# Nanobody variants against an RNHCP domain-containing protein

Target, an RNHCP domain-containing protein from Bacteria candidate phyla: MSFKVINEEFTCEWCGEINPPSKGTCRNHCRKCLCSKHVDEKFPGDRESSCFGKLEAVGAQTHPKHEIVIIHKCQKCGKQIQNKKSEDDNLDEILRIMKSVAERL

Starting nanobody, numbered sequentially rather than by an antibody scheme: QVQLVESGGGLVRTGGSLRLSCAASGSISKYSTRKWYRQAPGLQREWIATIHSDGTVNYASSVEGRFTGSRENEETVYLYLNNLEPEDTAVYYCEVSLSWRGPSYWGQGTQVTVSS

All structures and binding effects here come from computed models of the complex, not from measurements.

## CDR2 and position 100 of CDR3

V57T, in CDR2, is predicted to leave binding about unchanged from the template, meaning the best design so far. Neither valine nor the similarly sized threonine stays in touch with the target, which probably explains the tolerance. The neighbouring binder residue, Asn58, gains a hydrogen bond to the backbone of target Trp14, with no evident benefit. The template keeps Val57.

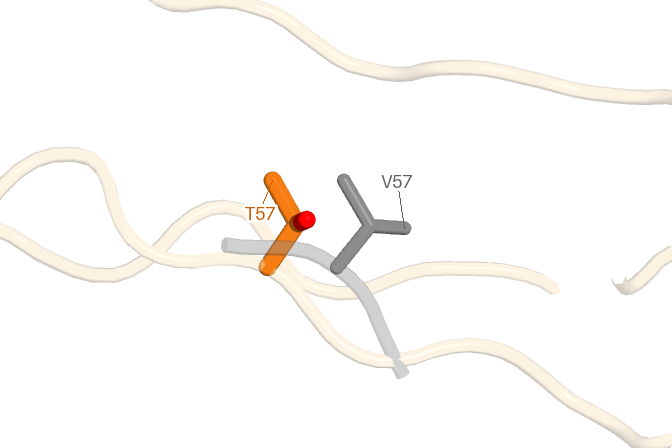
V57T, with no target residue near enough to draw; close-ups show the old side chain in gray, the new in orange and target residues in blue. Only one of the repeated predictions is pictured each time, with dashes for its possible hydrogen bonds; the description keeps to bonds found in a majority of the models.

H52V, also in CDR2, makes the nanobody far less likely to bind, by the model. Binder His52 lies against Glu13 and Trp14 in a target loop, whereas the variant has no reliable docking. A short, branched valine plausibly cannot replace a flat, polar ring beside a carboxylate and an indole.

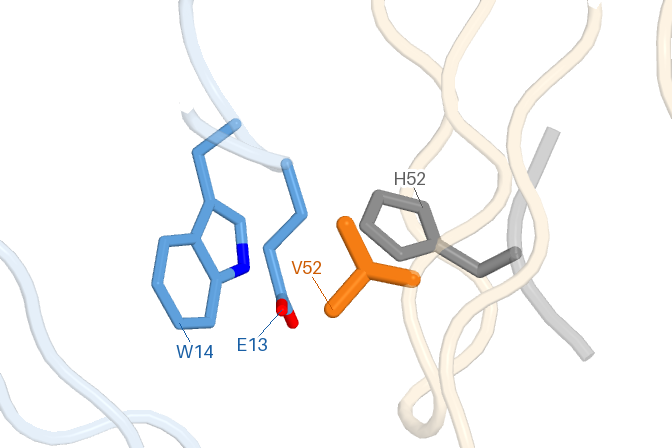
H52V beside target Glu13 and Trp14.

W100H, in CDR3, is predicted to boost binding and becomes the template. Binder Trp100 touches target Phe10, Glu13, Trp14, Ser36, Lys37 and Val39, and hydrogen-bonds to Ser36. His100 touches only Lys37, and binder Lys35 loses its packing against target Thr11. These losses do not explain the gain, though a smaller ring may let CDR3 settle more comfortably.

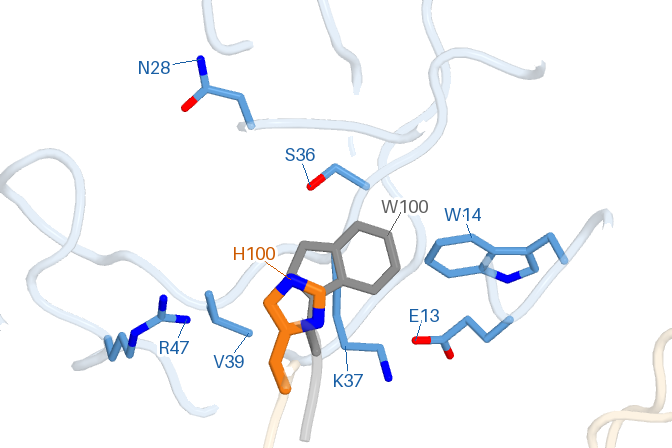
W100H among target residues including Glu13, Trp14, Ser36, Lys37 and Val39.

## CDR1 and CDR2

K35R, in CDR1, is predicted to diminish binding sharply. Binder Lys35 hydrogen-bonds to the backbone of Thr11, on a target strand, and rests against Glu13. Arginine keeps the positive charge, yet the model cannot place the variant with confidence. Its broad guanidinium group may fit poorly where the compact amine sits.

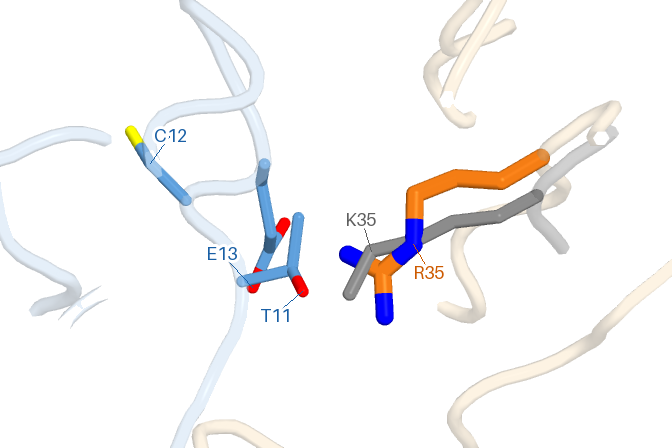
K35R near target Thr11, Cys12 and Glu13.

With T50I in CDR2, binding is much less likely, by the model. Binder Thr50 nestles against target Glu13 and hydrogen-bonds to its backbone. Isoleucine retains the branching but adds bulk and has no hydroxyl, either of which could explain why no dependable complex emerges.

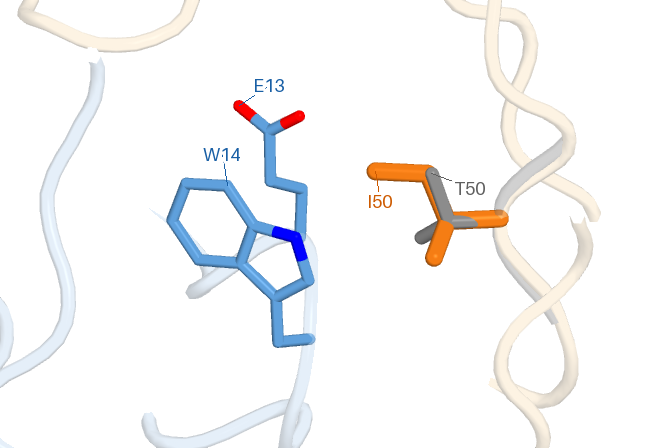
T50I near target Glu13 and Trp14, with the variant laid onto the template's pose.

A steep drop in binding is predicted for Y31I, in CDR1. Binder Tyr31 leans on Phe52, an aromatic residue on a target strand, while the isoleucine variant finds no convincing position on the target. Hydrophobicity alone seems insufficient beside this ring.

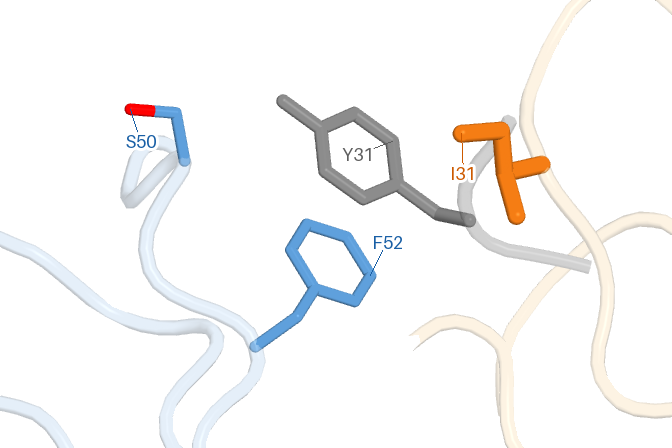
Y31I near target Ser50 and Phe52, with the variant laid onto the template's pose.

N58Y, in CDR2, is predicted to diminish binding greatly. Binder Asn58 sits against target Trp14. A tyrosine could in principle stack with that indole, but the modelled complex becomes uncertain, suggesting that the site does not accommodate a large ring well.

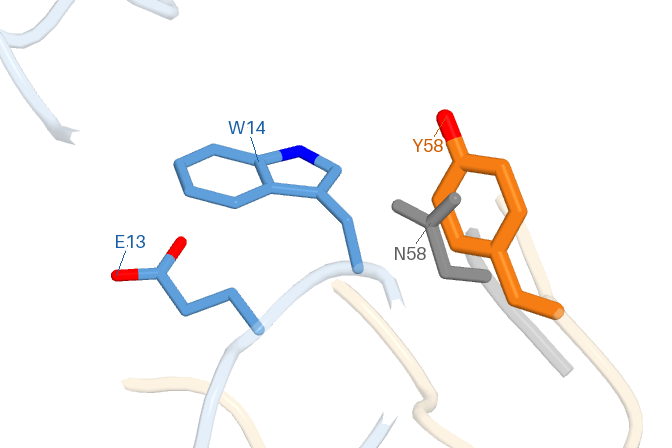
N58Y beside target Glu13 and Trp14.

The T50L variant is far less likely to bind, by the model, and has no trustworthy docking. Like isoleucine, leucine cannot reproduce the hydrogen bond from binder Thr50 to the target's Glu13 backbone. Moving the branch point outward does not help, so a larger, nonpolar side chain appears ill suited here.

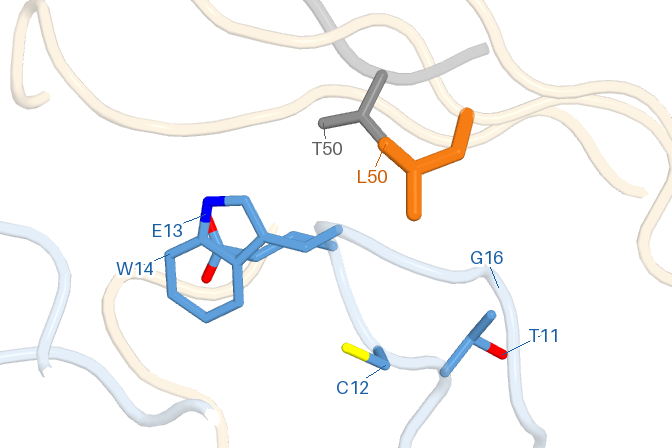
T50L near target Thr11, Cys12, Glu13, Trp14 and Gly16.

H52Y is predicted to diminish binding severely. In the present template, binder His52 hydrogen-bonds to target Glu13 as well as touching Glu13 and Trp14. Tyrosine offers both a ring and a donor, but the variant cannot be placed reliably. Together with valine, this suggests that histidine's particular size and donor geometry matter.

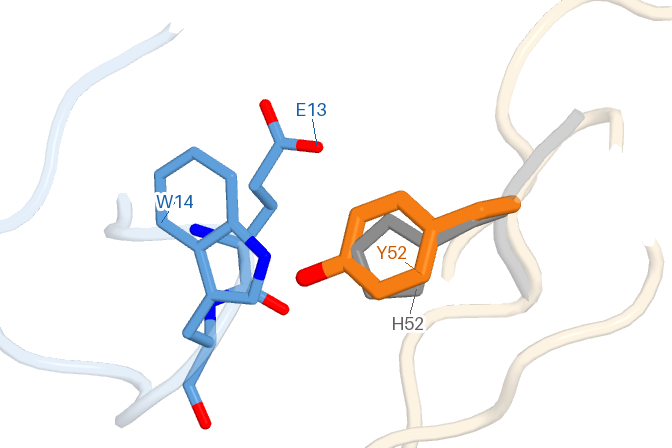
H52Y near target Glu13 and Trp14, with the variant laid onto the template's pose.

Y31D is about as likely to bind as the template, by the model. Binder Asp31 still touches target Phe52 and adds packing and a salt bridge with target Lys37, while binder Lys30 also reaches Phe52. However, the new carboxylate lies near the like charge of target Glu13. The gains may offset that repulsion and the lost ring, and the template keeps Tyr31.

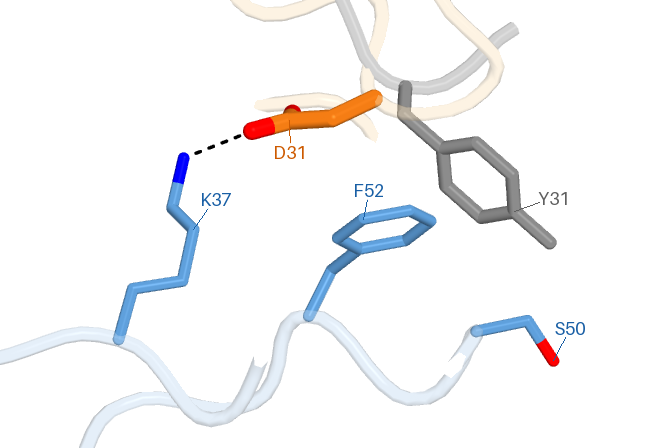
Y31D near target Lys37, Ser50 and Phe52.

## CDR3 and the other binding loops

H100R is predicted to diminish binding heavily. Binder His100 lies against target Lys37, and the arginine variant yields no credible arrangement of the partners. A long, positive side chain may be repelled in a region containing target Arg27, Lys37 and Arg47.

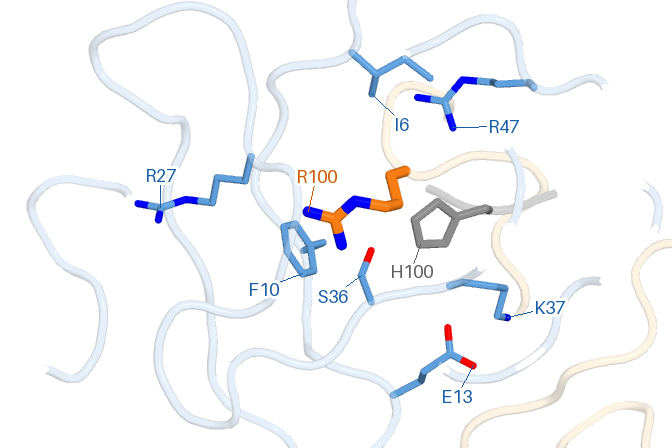
H100R among target residues including Phe10, Arg27, Lys37 and Arg47, with the variant laid onto the template's pose.

L98E, in CDR3, makes binding more likely, by the model, and joins His100 in the template. Binder Leu98 has no lasting contact with the target, whereas Glu98 touches target Phe52 and makes a backbone hydrogen bond with target Lys37. Glutamate's methylenes can rest against a ring, and its charge probably suits the basic surroundings.

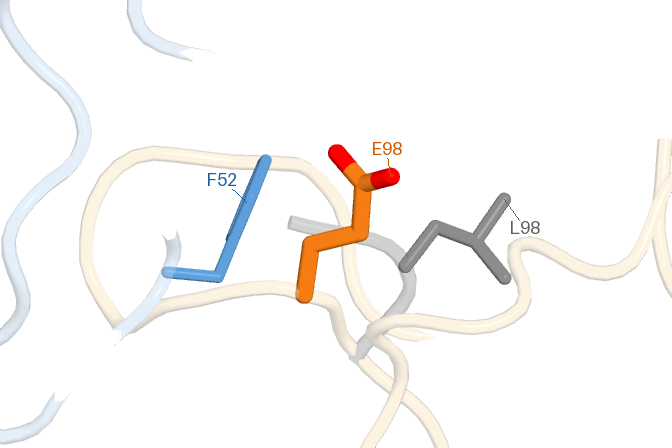
L98E beside target Phe52, with the old binder laid onto the new pose.

For Y31W, the model predicts a large loss of binding. Binder Tyr31 now hydrogen-bonds to the backbone of target Ser50 besides touching Phe52, and tryptophan preserves only the Phe52 contact. This position may need a polar partner in addition to packing: tyrosine has one in Ser50 and aspartate has one in Lys37, while tryptophan and isoleucine show none.

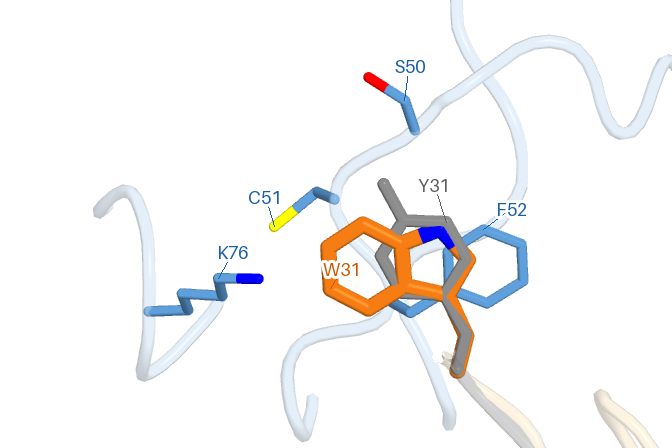
Y31W near target Ser50, Cys51, Phe52 and Lys76.

N58W leaves the nanobody much less likely to bind, by the model. Binder Trp58 touches target Trp14 just as asparagine does, and binder His52 even gains a hydrogen bond to Trp14. The contacts do not account for the drop, although the tyrosine result also points to a poor tolerance for bulky rings.

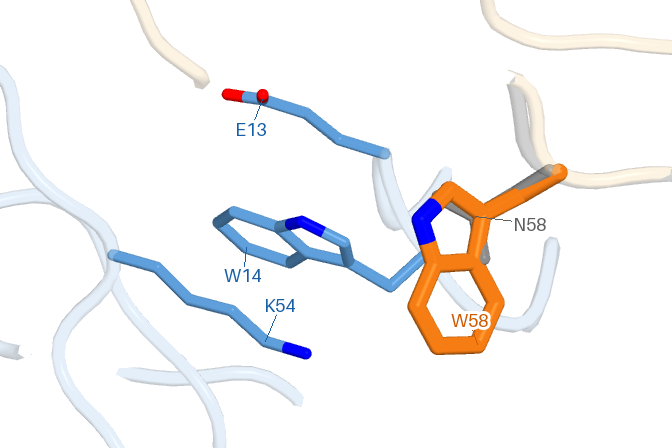
N58W near target Glu13, Trp14 and Lys54.

T50N is predicted to diminish binding drastically, leaving no well-defined complex. Asparagine can form hydrogen bonds, but its amide reaches farther than the hydroxyl of binder Thr50, which meets the target's Glu13 backbone. Taken with isoleucine and leucine, this suggests a need for a short side chain with a precisely placed polar group.

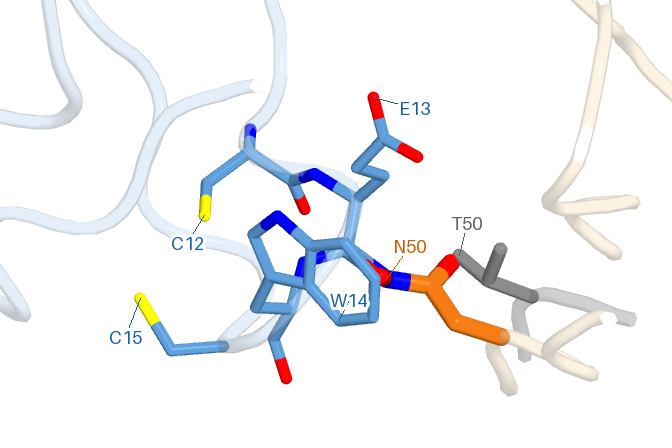
T50N near target Cys12, Glu13, Trp14 and Cys15.

## CDR3 and position 35 of CDR1

S99D, in CDR3, is predicted to boost binding and is carried into the template. Binder Ser99 only grazes target Lys37 and Val39, whereas Asp99 sits against both and forms a salt bridge with target Arg47. Binder Glu98 now pairs with Arg47 too. Elsewhere, binder Tyr31 gains packing against target Ser50, and binder Arg101 gains contact with target Cys26 while losing its salt bridge to Asp40. Attraction to the basic patch apparently outweighs that loss and the closeness of Asp99 to target Glu13.

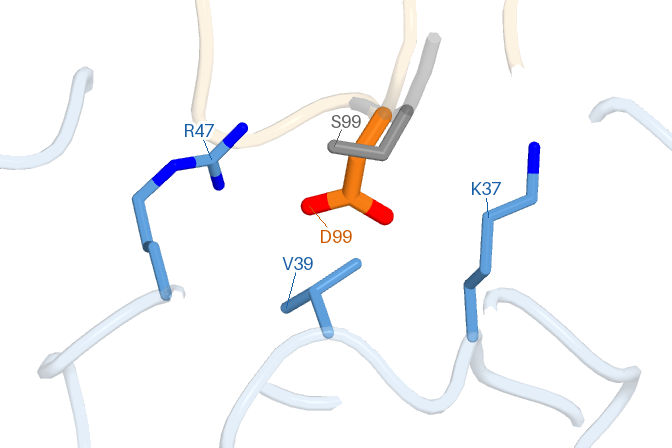
S99D near target Lys37, Val39 and Arg47.

E98D has little predicted effect on binding. The shorter binder Asp98 keeps the backbone hydrogen bond with target Lys37 but loses the Arg47 salt bridge and the Phe52 contact. Those side-chain contacts may therefore matter less than the backbone bond or the negative charge itself. Glu98 stays in the template.

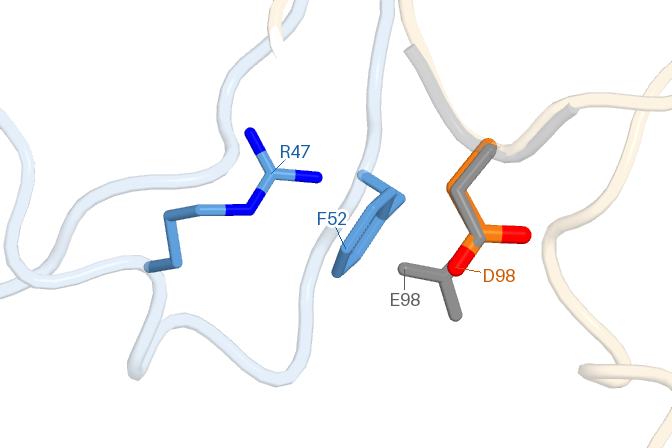
E98D near target Arg47 and Phe52.

K35R, made this time on the template with the acidic CDR3, is far less likely to bind, by the model. Binder Arg35 keeps the hydrogen bond to the target's Thr11 backbone but no longer rests against Glu13, and binder Tyr31 loses its packing against target Ser50. Binder Arg101 regains the salt bridge to target Asp40, and binder Asp99 is no longer close to Glu13, but neither change compensates. Both arginine variants suggest that lysine's shape matters beyond its charge.

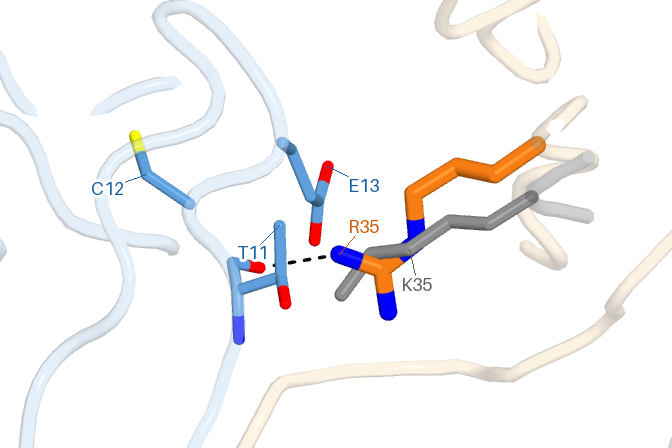
K35R in the later template, near target Thr11, Cys12 and Glu13.

P103I, in CDR3, is predicted to diminish binding substantially. Binder Pro103 touches Ile6 in a target loop, while isoleucine makes no persistent contact. Binder Arg101 also loses its hydrogen bonds to target Ser36 and the Lys37 backbone, although binder Asp99 is relieved of the nearby charge of target Glu13. Proline restricts the backbone, so it may hold CDR3 in the shape these bonds need.

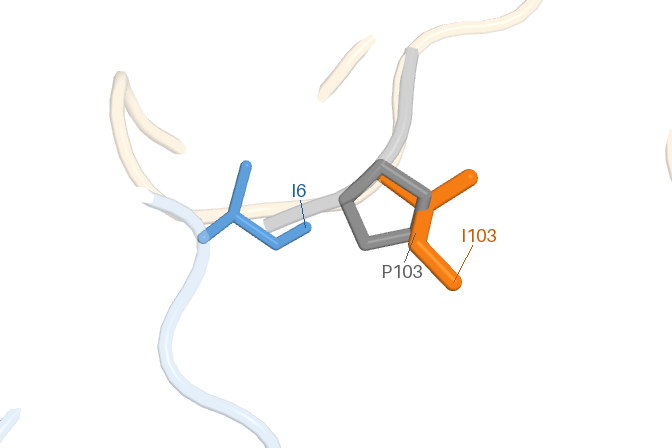
P103I beside target Ile6.

## What the target wants

The best design overall carries L98E, S99D and W100H. Its interface is modelled with confidence, and it is predicted to be far more likely to bind than the starting nanobody.

Final sequence: QVQLVESGGGLVRTGGSLRLSCAASGSISKYSTRKWYRQAPGLQREWIATIHSDGTVNYASSVEGRFTGSRENEETVYLYLNNLEPEDTAVYYCEVSEDHRGPSYWGQGTQVTVSS

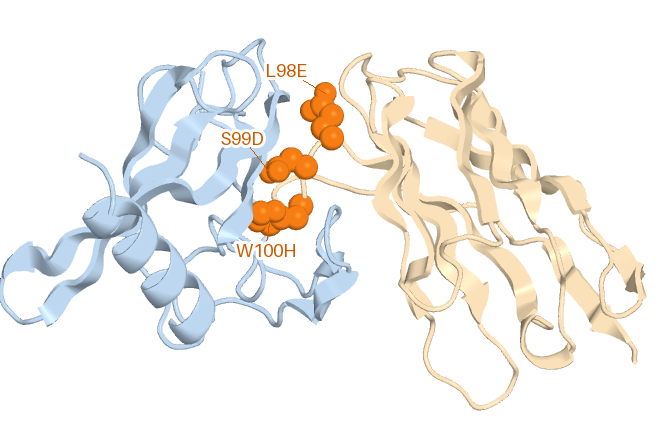
The whole final complex, with the target in pale blue, the binder in pale orange and the side chains changed by L98E, S99D and W100H as orange spheres.

Along target Thr11 to Trp14, the predictions favor closely fitted polar side chains. Binder Lys35 and Thr50 hydrogen-bond to the target backbone, His52 bonds to Glu13, and the modest Asn58 lies beside Trp14. Framework Tyr37 and Trp47 of the binder also touch target Thr11, though neither is tested by an edit.

At the basic patch of target Lys37 and Arg47, the predictions favor an acidic CDR3, with glutamate or aspartate at binder position 98 and aspartate at 99. Histidine is preferred at 100, where it ends up against target Phe10 and bonded to the Arg27 backbone. Binder Pro103 appears to support the bonds from Arg101 to target Ser36 and Lys37. Beside target Phe52, binder position 31 does best with packing plus a polar interaction, as tyrosine or aspartate provides.

The predictions argue against arginine at binder positions 35 and 100, bulky rings at 58, isoleucine or tryptophan at 31, and isoleucine at 103. They also disfavor every tested replacement of binder Thr50 and His52, where an exact fit seems to count for more than added size or hydrophobicity.